Researcher: The target is a DUF982 domain-containing protein from Phyllobacteriaceae, possibly a single domain of it.

Its sequence is: MAASTSFARPVIVELGRAGNYRRIASAGDAAECLATTWPLSRGPRHRNAVQTCLKVLEGQRPSEDARRAFVEAAMEAEVPIAASSSSEEK

The starting minibinder is: QFDLYAELVKYGVSEQIARIFSALFKFQPRFKPYSEDARKHEAIVEGAKEGKFGAELYEILKAGN

Predicted starting complex, target first:
Amino acid sequence: MAASTSFARPVIVELGRAGNYRRIASAGDAAECLATTWPLSRGPRHRNAVQTCLKVLEGQRPSEDARRAFVEAAMEAEVPIAASSSSEEK
Amino acid sequence: QFDLYAELVKYGVSEQIARIFSALFKFQPRFKPYSEDARKHEAIVEGAKEGKFGAELYEILKAGN
Repeated sequence: MAASTSFARPVIVELGRAGNYRRIASAGDAAECLATTWPLSRGPRHRNAVQTCLKVLEGQRPSEDARRAFVEAAMEAEVPIAASSSSEEK
Repeated sequence: QFDLYAELVKYGVSEQIARIFSALFKFQPRFKPYSEDARKHEAIVEGAKEGKFGAELYEILKAGN
């Protein structure tokens, strides 16, 4: 069973203090981040990102949808995104 | 009080999704009476028993707002 929930281009976000980076490489990573370490100001983009990540984990949507929704949630919450390009995996 | 993680895993929800829901349930606004929290917890568990998970369970969590 090889269900793809991985992002082709991981998203690196800065949460909390400067220099505290998290690498979000899958819908699972994104959902856990949205649920556990996300700022308390949670709006409609946060809800959409959670729903989309869950649908990806259920095999109902492509992982790119979750990545896009997560980025939108980060922008809504003013969570900085380091280099949106997928510069390297390592 | 509420052990949503254990109940969801019991009914076949993956540990990852169960952990996500436990955190989402904990971080909901707590202005509601205890009976409403208990009712929502029960509804989520019943959904899991029916084979719902992921986005469908999230719809139950958001019911009533």

Where does the binder sit?

Modeller: On a mostly helical surface, where the target's nonpolar Ala31, Ala35, Val50, Leu54 and Leu57 lie among the charged Glu32, Arg47, Lys55 and Glu58. The binder meets it mainly with helices 2 and 4. All structures and shifts in binding here come from computation, not measurement.

Researcher: What does the first step, Ile20Trp in binder helix 2, do?

Modeller: It underperforms badly in silico. Ile20 rests against target Ala31 and Glu32, and with tryptophan the binder has no reliable placement. The large ring probably needs more room than this spot offers.

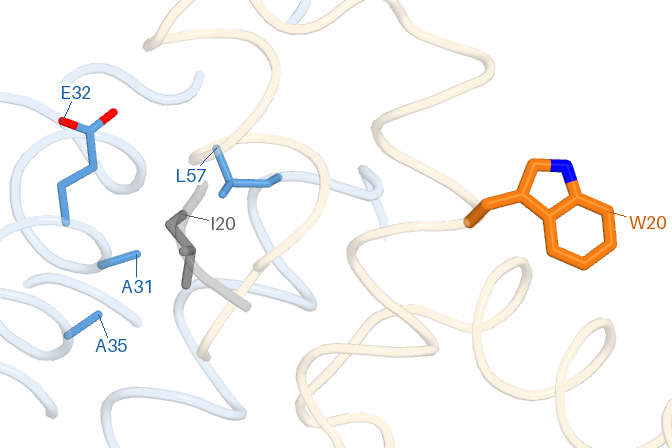
Ile20Trp overlaid on the earlier pose, with the old side chain gray, the new one orange, and target Ala31, Glu32, Ala35 and Leu57 blue. In every panel, a dashed line is a polar contact in that particular model; the text follows the consensus of the predictions, so the two can differ.

Researcher: And Ala23Glu, a turn further along?

Modeller: That comes out behind in the prediction. Alanine's methyl group meets target Ala35, while the variant's position is uncertain. A longer, charged side chain may fit poorly against that small nonpolar residue.

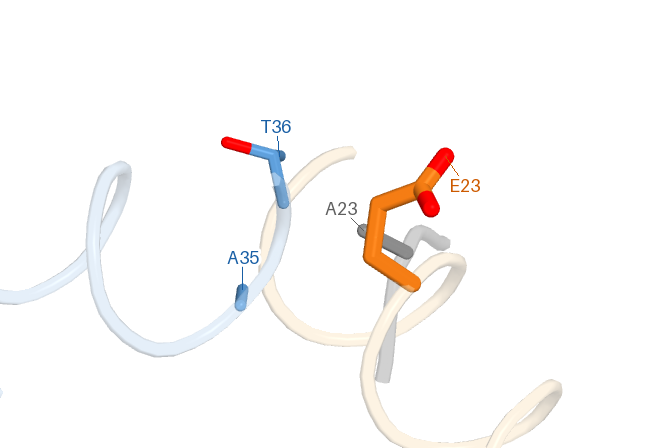
Ala23Glu beside target Ala35 and Thr36.

Researcher: What about Glu56Gln in helix 4?

Modeller: It brings a large predicted loss. Glu56 has no consistent contact with the target, yet replacing its acid with an amide leaves no dependable model of the complex. The contacts don't explain this.

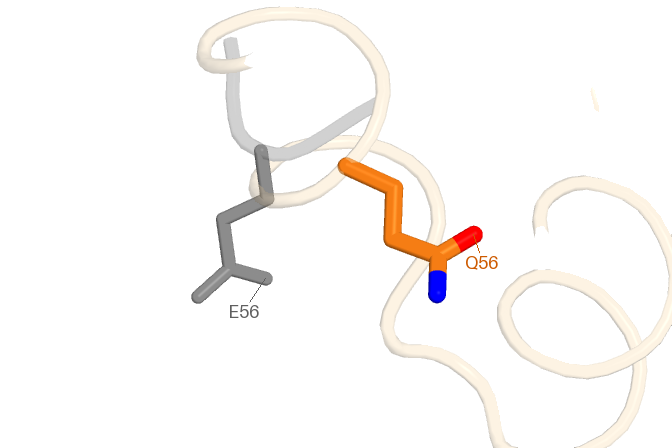
Glu56Gln overlaid on the earlier pose, with no target residue close enough to draw.

Researcher: How does Arg19Val/Gly54Trp fare?

Modeller: It is predicted to diminish binding sharply. Arg19 in helix 2 forms a salt bridge with target Glu32, and the backbone of Gly54 in helix 4 hydrogen-bonds to target Glu58. The variant cannot be placed with confidence. Valine lacks the charge and tryptophan may crowd the backbone's approach, but their effects aren't separated.

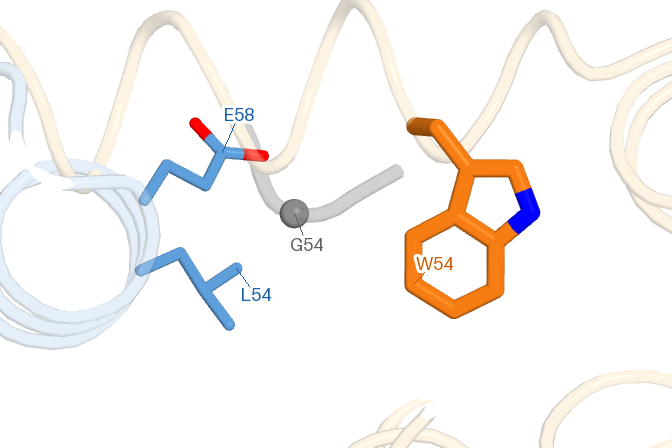
Gly54Trp overlaid on the earlier pose, near target Leu54 and Glu58.

Researcher: And Ile20Glu/Ala23Tyr?

Modeller: The pair comes out far behind in the prediction. The original residues cover target Ala31, Glu32 and Ala35, and no convincing arrangement emerges without them. Glutamate might be repelled by Glu32, or tyrosine might be too bulky against Ala35.

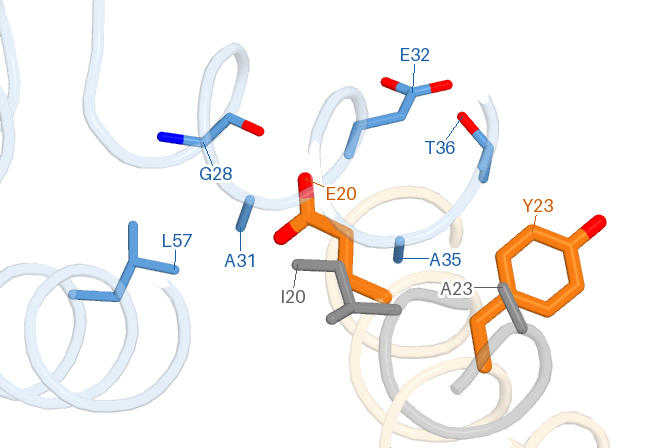
Ile20Glu/Ala23Tyr with target residues including Ala31, Glu32, Ala35 and Thr36.

Researcher: What happens with Phe21Lys/Gly54Lys?

Modeller: There is a large predicted loss. Phe21 in helix 2 lies against target Leu54, and Gly54 supplies the backbone bond to target Glu58. With both lysines the docking is unclear. Charge beside the leucine, or a side chain where glycine has none, could be responsible.

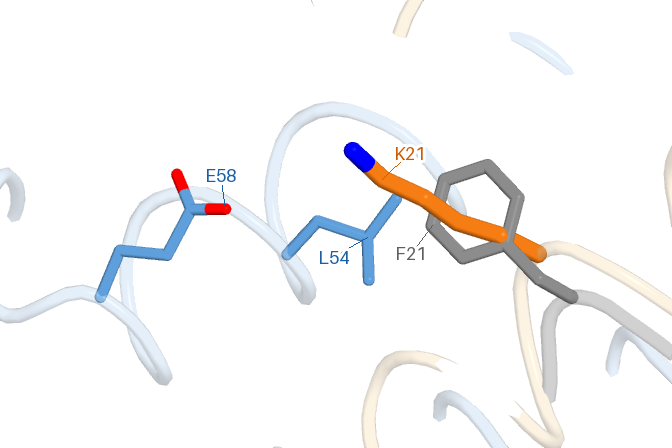
Phe21Lys near target Leu54 and Glu58.

Researcher: What does Lys62Met in helix 4 do?

Modeller: It outperforms the start in silico and becomes the working design. Lys62 lies against target Arg47, putting positive charges close together. Methionine keeps that contact with a similarly long but neutral side chain, which probably relieves the repulsion. Elsewhere, binder Phe21 loses its contact with target Leu54.

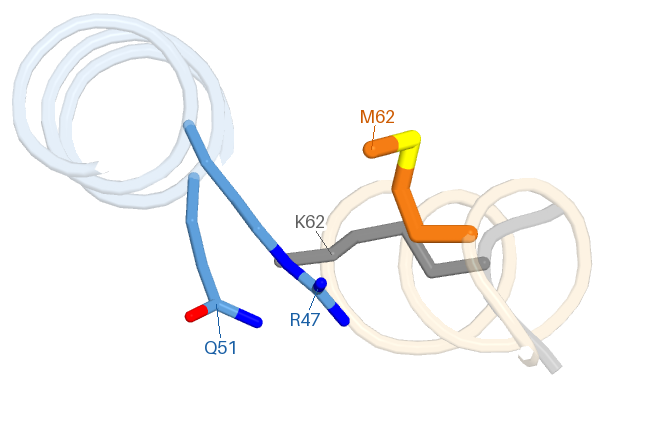
Lys62Met beside target Arg47 and Gln51.

Researcher: On that design, what about Tyr58Asp?

Modeller: It is predicted to diminish binding greatly. From helix 4, Tyr58 spreads across target Arg47, Val50, Gln51 and Leu54, whereas the aspartate variant has no trustworthy placement. A short acid presumably cannot cover this partly nonpolar patch as a ring does.

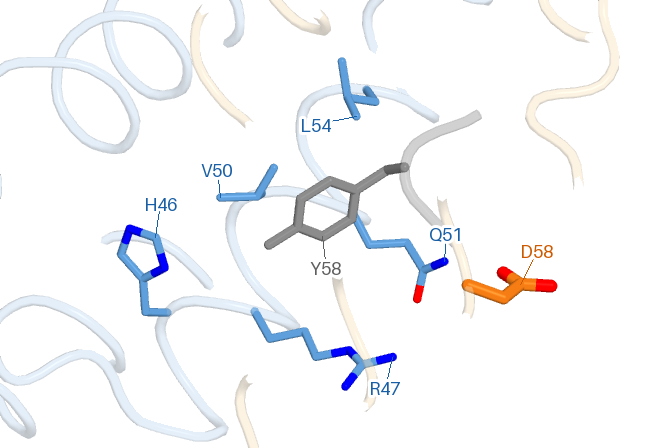
Tyr58Asp overlaid on the earlier pose, with target His46, Arg47, Val50, Gln51 and Leu54.

Researcher: And Ile17Val/Leu24Arg, both in helix 2?

Modeller: Together they underperform heavily in silico. Ile17 contacts target Leu57 and Glu58, and Leu24 contacts target Ala35 and Val50. How the variant sits is uncertain. Valine shortens the reach and arginine brings charge to a nonpolar spot, so either could contribute.

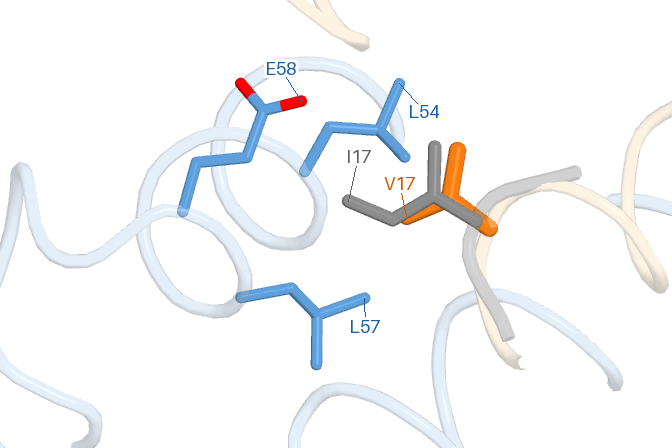
Ile17Val near target Leu54, Leu57 and Glu58.

Researcher: How about Gln16Asn in the same helix?

Modeller: That step gives a predicted loss. Gln16 leans on target Leu57, which asparagine, one methylene shorter, only grazes. The salt bridge from binder Arg19 to target Glu32 also disappears. Position 16 seems to need more reach.

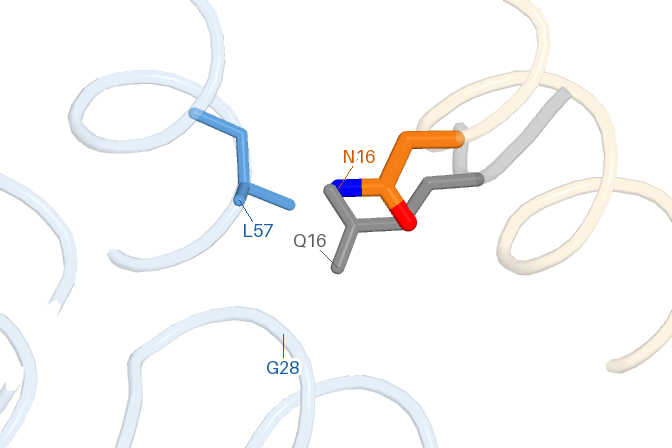
Gln16Asn with target Gly28 and Leu57.

Researcher: And Ile17Ser?

Modeller: It comes out behind in the prediction. Serine keeps no lasting hold on target Leu57 or Glu58, probably because it is too short. Binder Phe21 regains target Leu54, evidently without making up the difference.

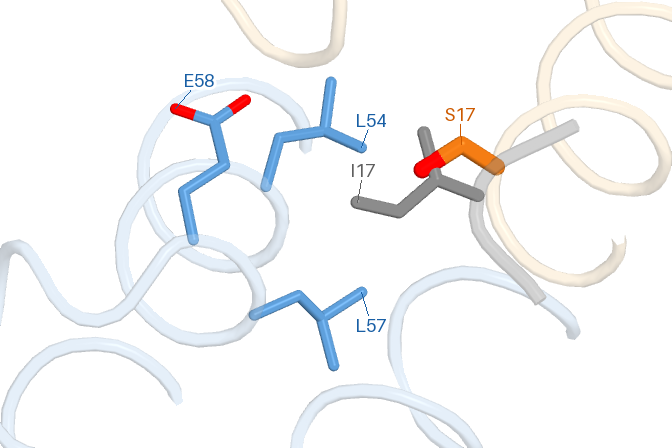
Ile17Ser with target Leu54, Leu57 and Glu58.

Researcher: What comes of Phe21Leu/Phe53Thr?

Modeller: A large predicted gain, and both changes join Met62 in the working design. Phe21 has no regular target contact, while leucine brushes target Leu54. Phe53, in the loop before helix 4, presses on target Glu58 and Gln60, which threonine only skims. Meanwhile binder Ile17 and Ile20 both gain contact with Leu54. Removing bulk may let helix 2 settle closer, though neither change can be credited alone.

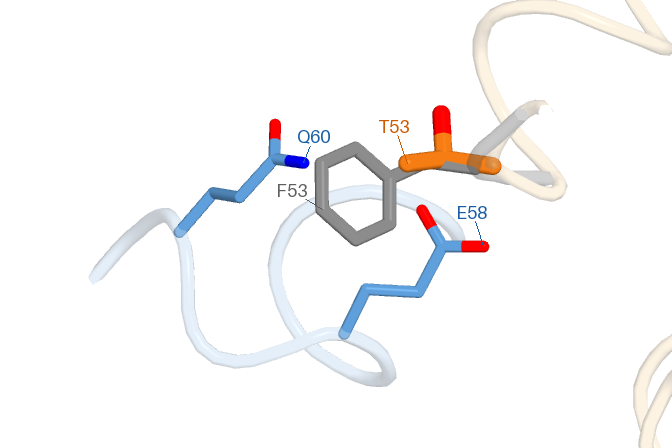
Phe53Thr beside target Glu58 and Gln60.

Researcher: What about Arg19Met/Glu59Arg?

Modeller: It comes out about level in the prediction and isn't kept. Methionine replaces the salt bridge to target Glu32 with simple packing. In helix 4, Glu59's hydrogen bond to target Gln51 gives way to an arginine near the like-charged target Lys55. Neither original polar link appears essential here.

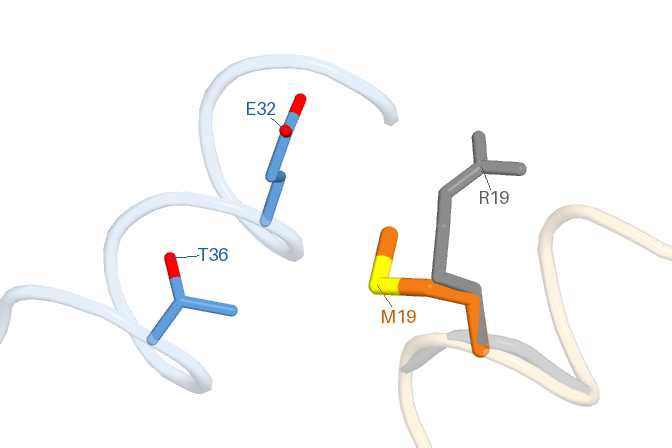
Arg19Met near target Glu32 and Thr36.

Researcher: And Ala55Leu in helix 4?

Modeller: Predicted binding hardly moves, so alanine stays. Leucine keeps the contact with target Lys55 and adds target Gln51, but this position's backbone hydrogen bond to target Glu58 goes, and binder Ile20 loses target Leu54. These effects may cancel.

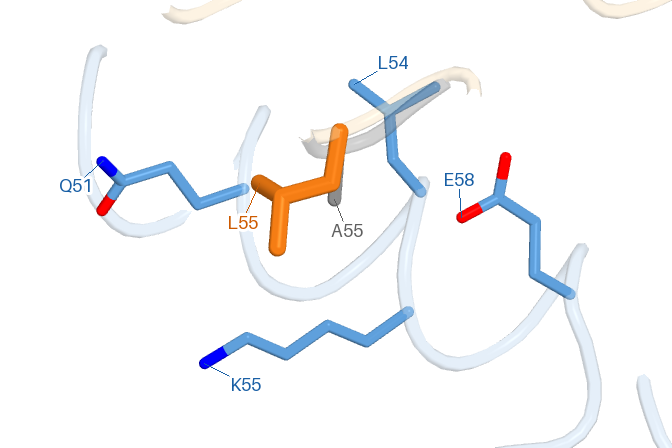
Ala55Leu among target Gln51, Leu54, Lys55 and Glu58.

Researcher: How does Leu24Asn/Tyr58Phe do?

Modeller: It roughly ties in silico and isn't carried forward. Phenylalanine covers the same target residues as tyrosine, suggesting that the ring matters more than the hydroxyl. Asparagine retains target Ala35 but not Val50, while binder Phe27 picks up target Arg42.

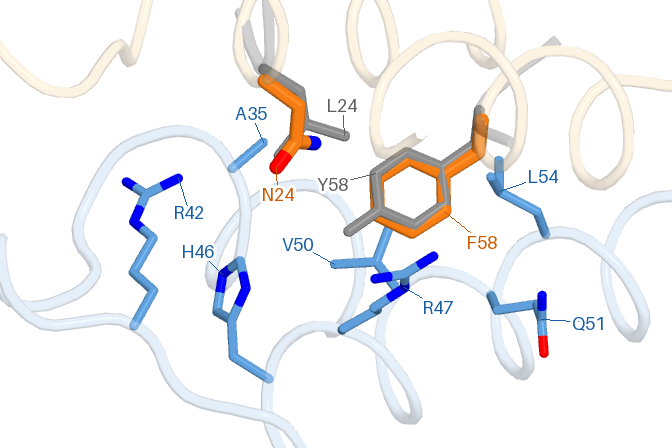
Leu24Asn/Tyr58Phe with target residues including Ala35, Arg42, Arg47, Val50 and Leu54.

Researcher: What does Gln16Phe do?

Modeller: It yields no clear predicted gain or loss, and the working design stands. The ring keeps target Leu57 and also reaches target Gly28, while binder Ile20 trades target Leu54 for Ala35. There seems to be room for bulk here, but little reward.

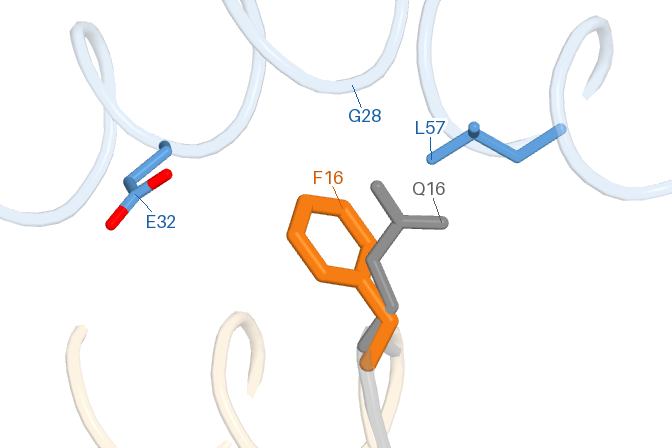
Gln16Phe beside target Gly28, Glu32 and Leu57.

Researcher: And Gln16His?

Modeller: It is about even in the prediction, so glutamine remains. Histidine leaves target Leu57 to touch Gly28 and hydrogen-bond to Glu32. Target Arg42 also gains a backbone hydrogen bond with binder Phe27 and a contact with binder Pro29. Added contacts need not mean stronger predicted binding.

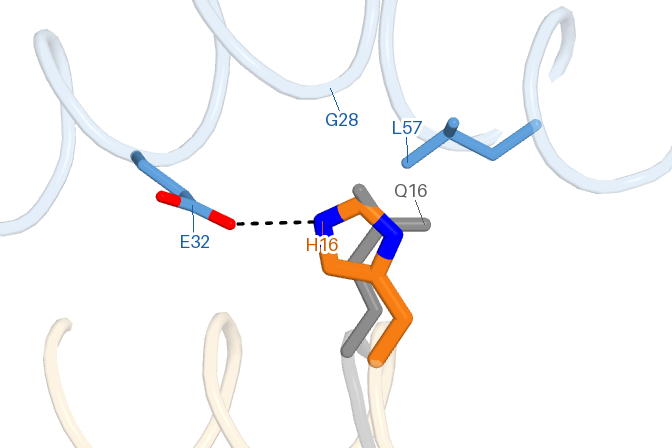
Gln16His beside target Gly28, Glu32 and Leu57.

Researcher: What about Pro29Ala in helix 2?

Modeller: It is predicted to boost binding greatly and enters the working design. Neither proline nor alanine touches the target consistently, but nearby binder Phe27 now settles against Leu40 and Arg42 in a target loop. Proline restricts the backbone and lacks an amide hydrogen, so alanine may let the helix present Phe27 better.

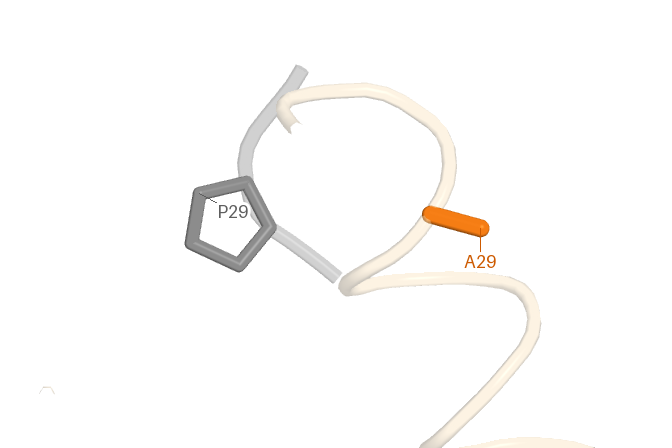
Pro29Ala, with the old binder overlaid on the new pose and no target residue close enough to draw.

Researcher: And Ile17Glu?

Modeller: It performs about the same in silico, and isoleucine stays. Glutamate loses target Leu57 but still lies against Leu54 and Glu58, despite sharing the latter's charge. Its methylene groups may supply packing that serine cannot, although serine is judged on an earlier design.

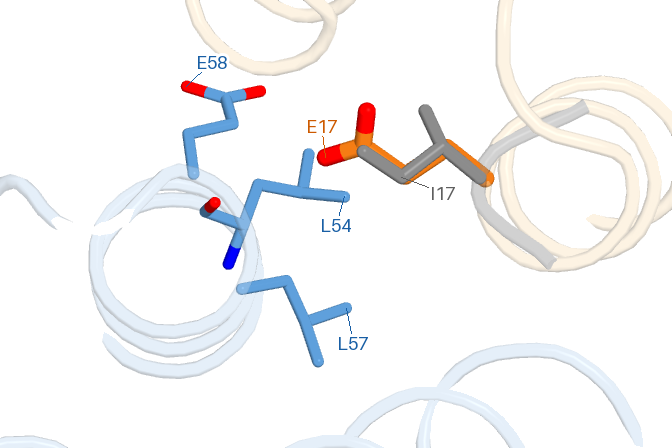
Ile17Glu near target Leu54, Leu57 and Glu58.

Researcher: Which design ranks highest overall?

Modeller: The one carrying Phe21Leu/Pro29Ala/Phe53Thr/Lys62Met. It comes out far ahead of the start in the prediction, with a confidently modelled interface.

Its sequence is: QFDLYAELVKYGVSEQIARILSALFKFQARFKPYSEDARKHEAIVEGAKEGKTGAELYEILMAGN

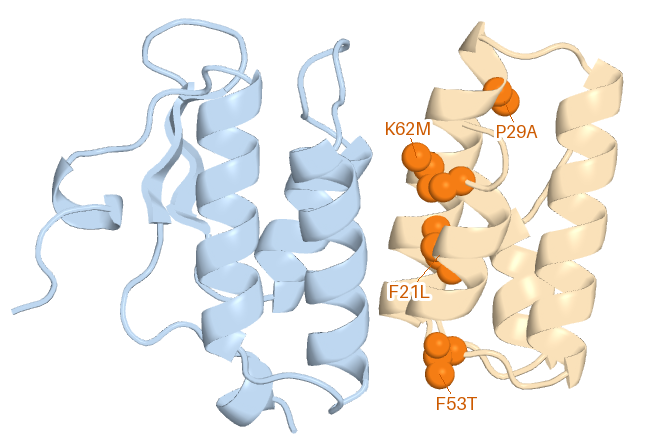
The whole final complex, with the target pale blue, the binder pale orange and the side chains that differ from the start as orange spheres.

Researcher: So what does this target want from a binder?

Modeller: The predictions favor a largely nonpolar face on helix 2: Ile20 against target Ala31, Glu32 and Leu54, a small Ala23 and Leu24 against target Ala35, and Phe27 on the target's Leu40 and Arg42. Binder positions 16 and 17 seem to need reach more than a particular chemistry.

On helix 4, they favor Gly54 with its backbone bond to target Glu58, an aromatic ring at 58 over target Val50 and Leu54, and neutral methionine at 62 beside target Arg47. Away from the main contacts, they prefer alanine to proline at 29, glutamate to glutamine at 56, and the pair Leu21 and Thr53 to phenylalanines.

They argue against tryptophan at binder position 20, acids at 23 or 58, short polar side chains at 16 or 17, and lysine at 62. Charges at 20, 21 or 24 and large residues at 23 or 54 are also suspect, though that evidence comes only from paired changes.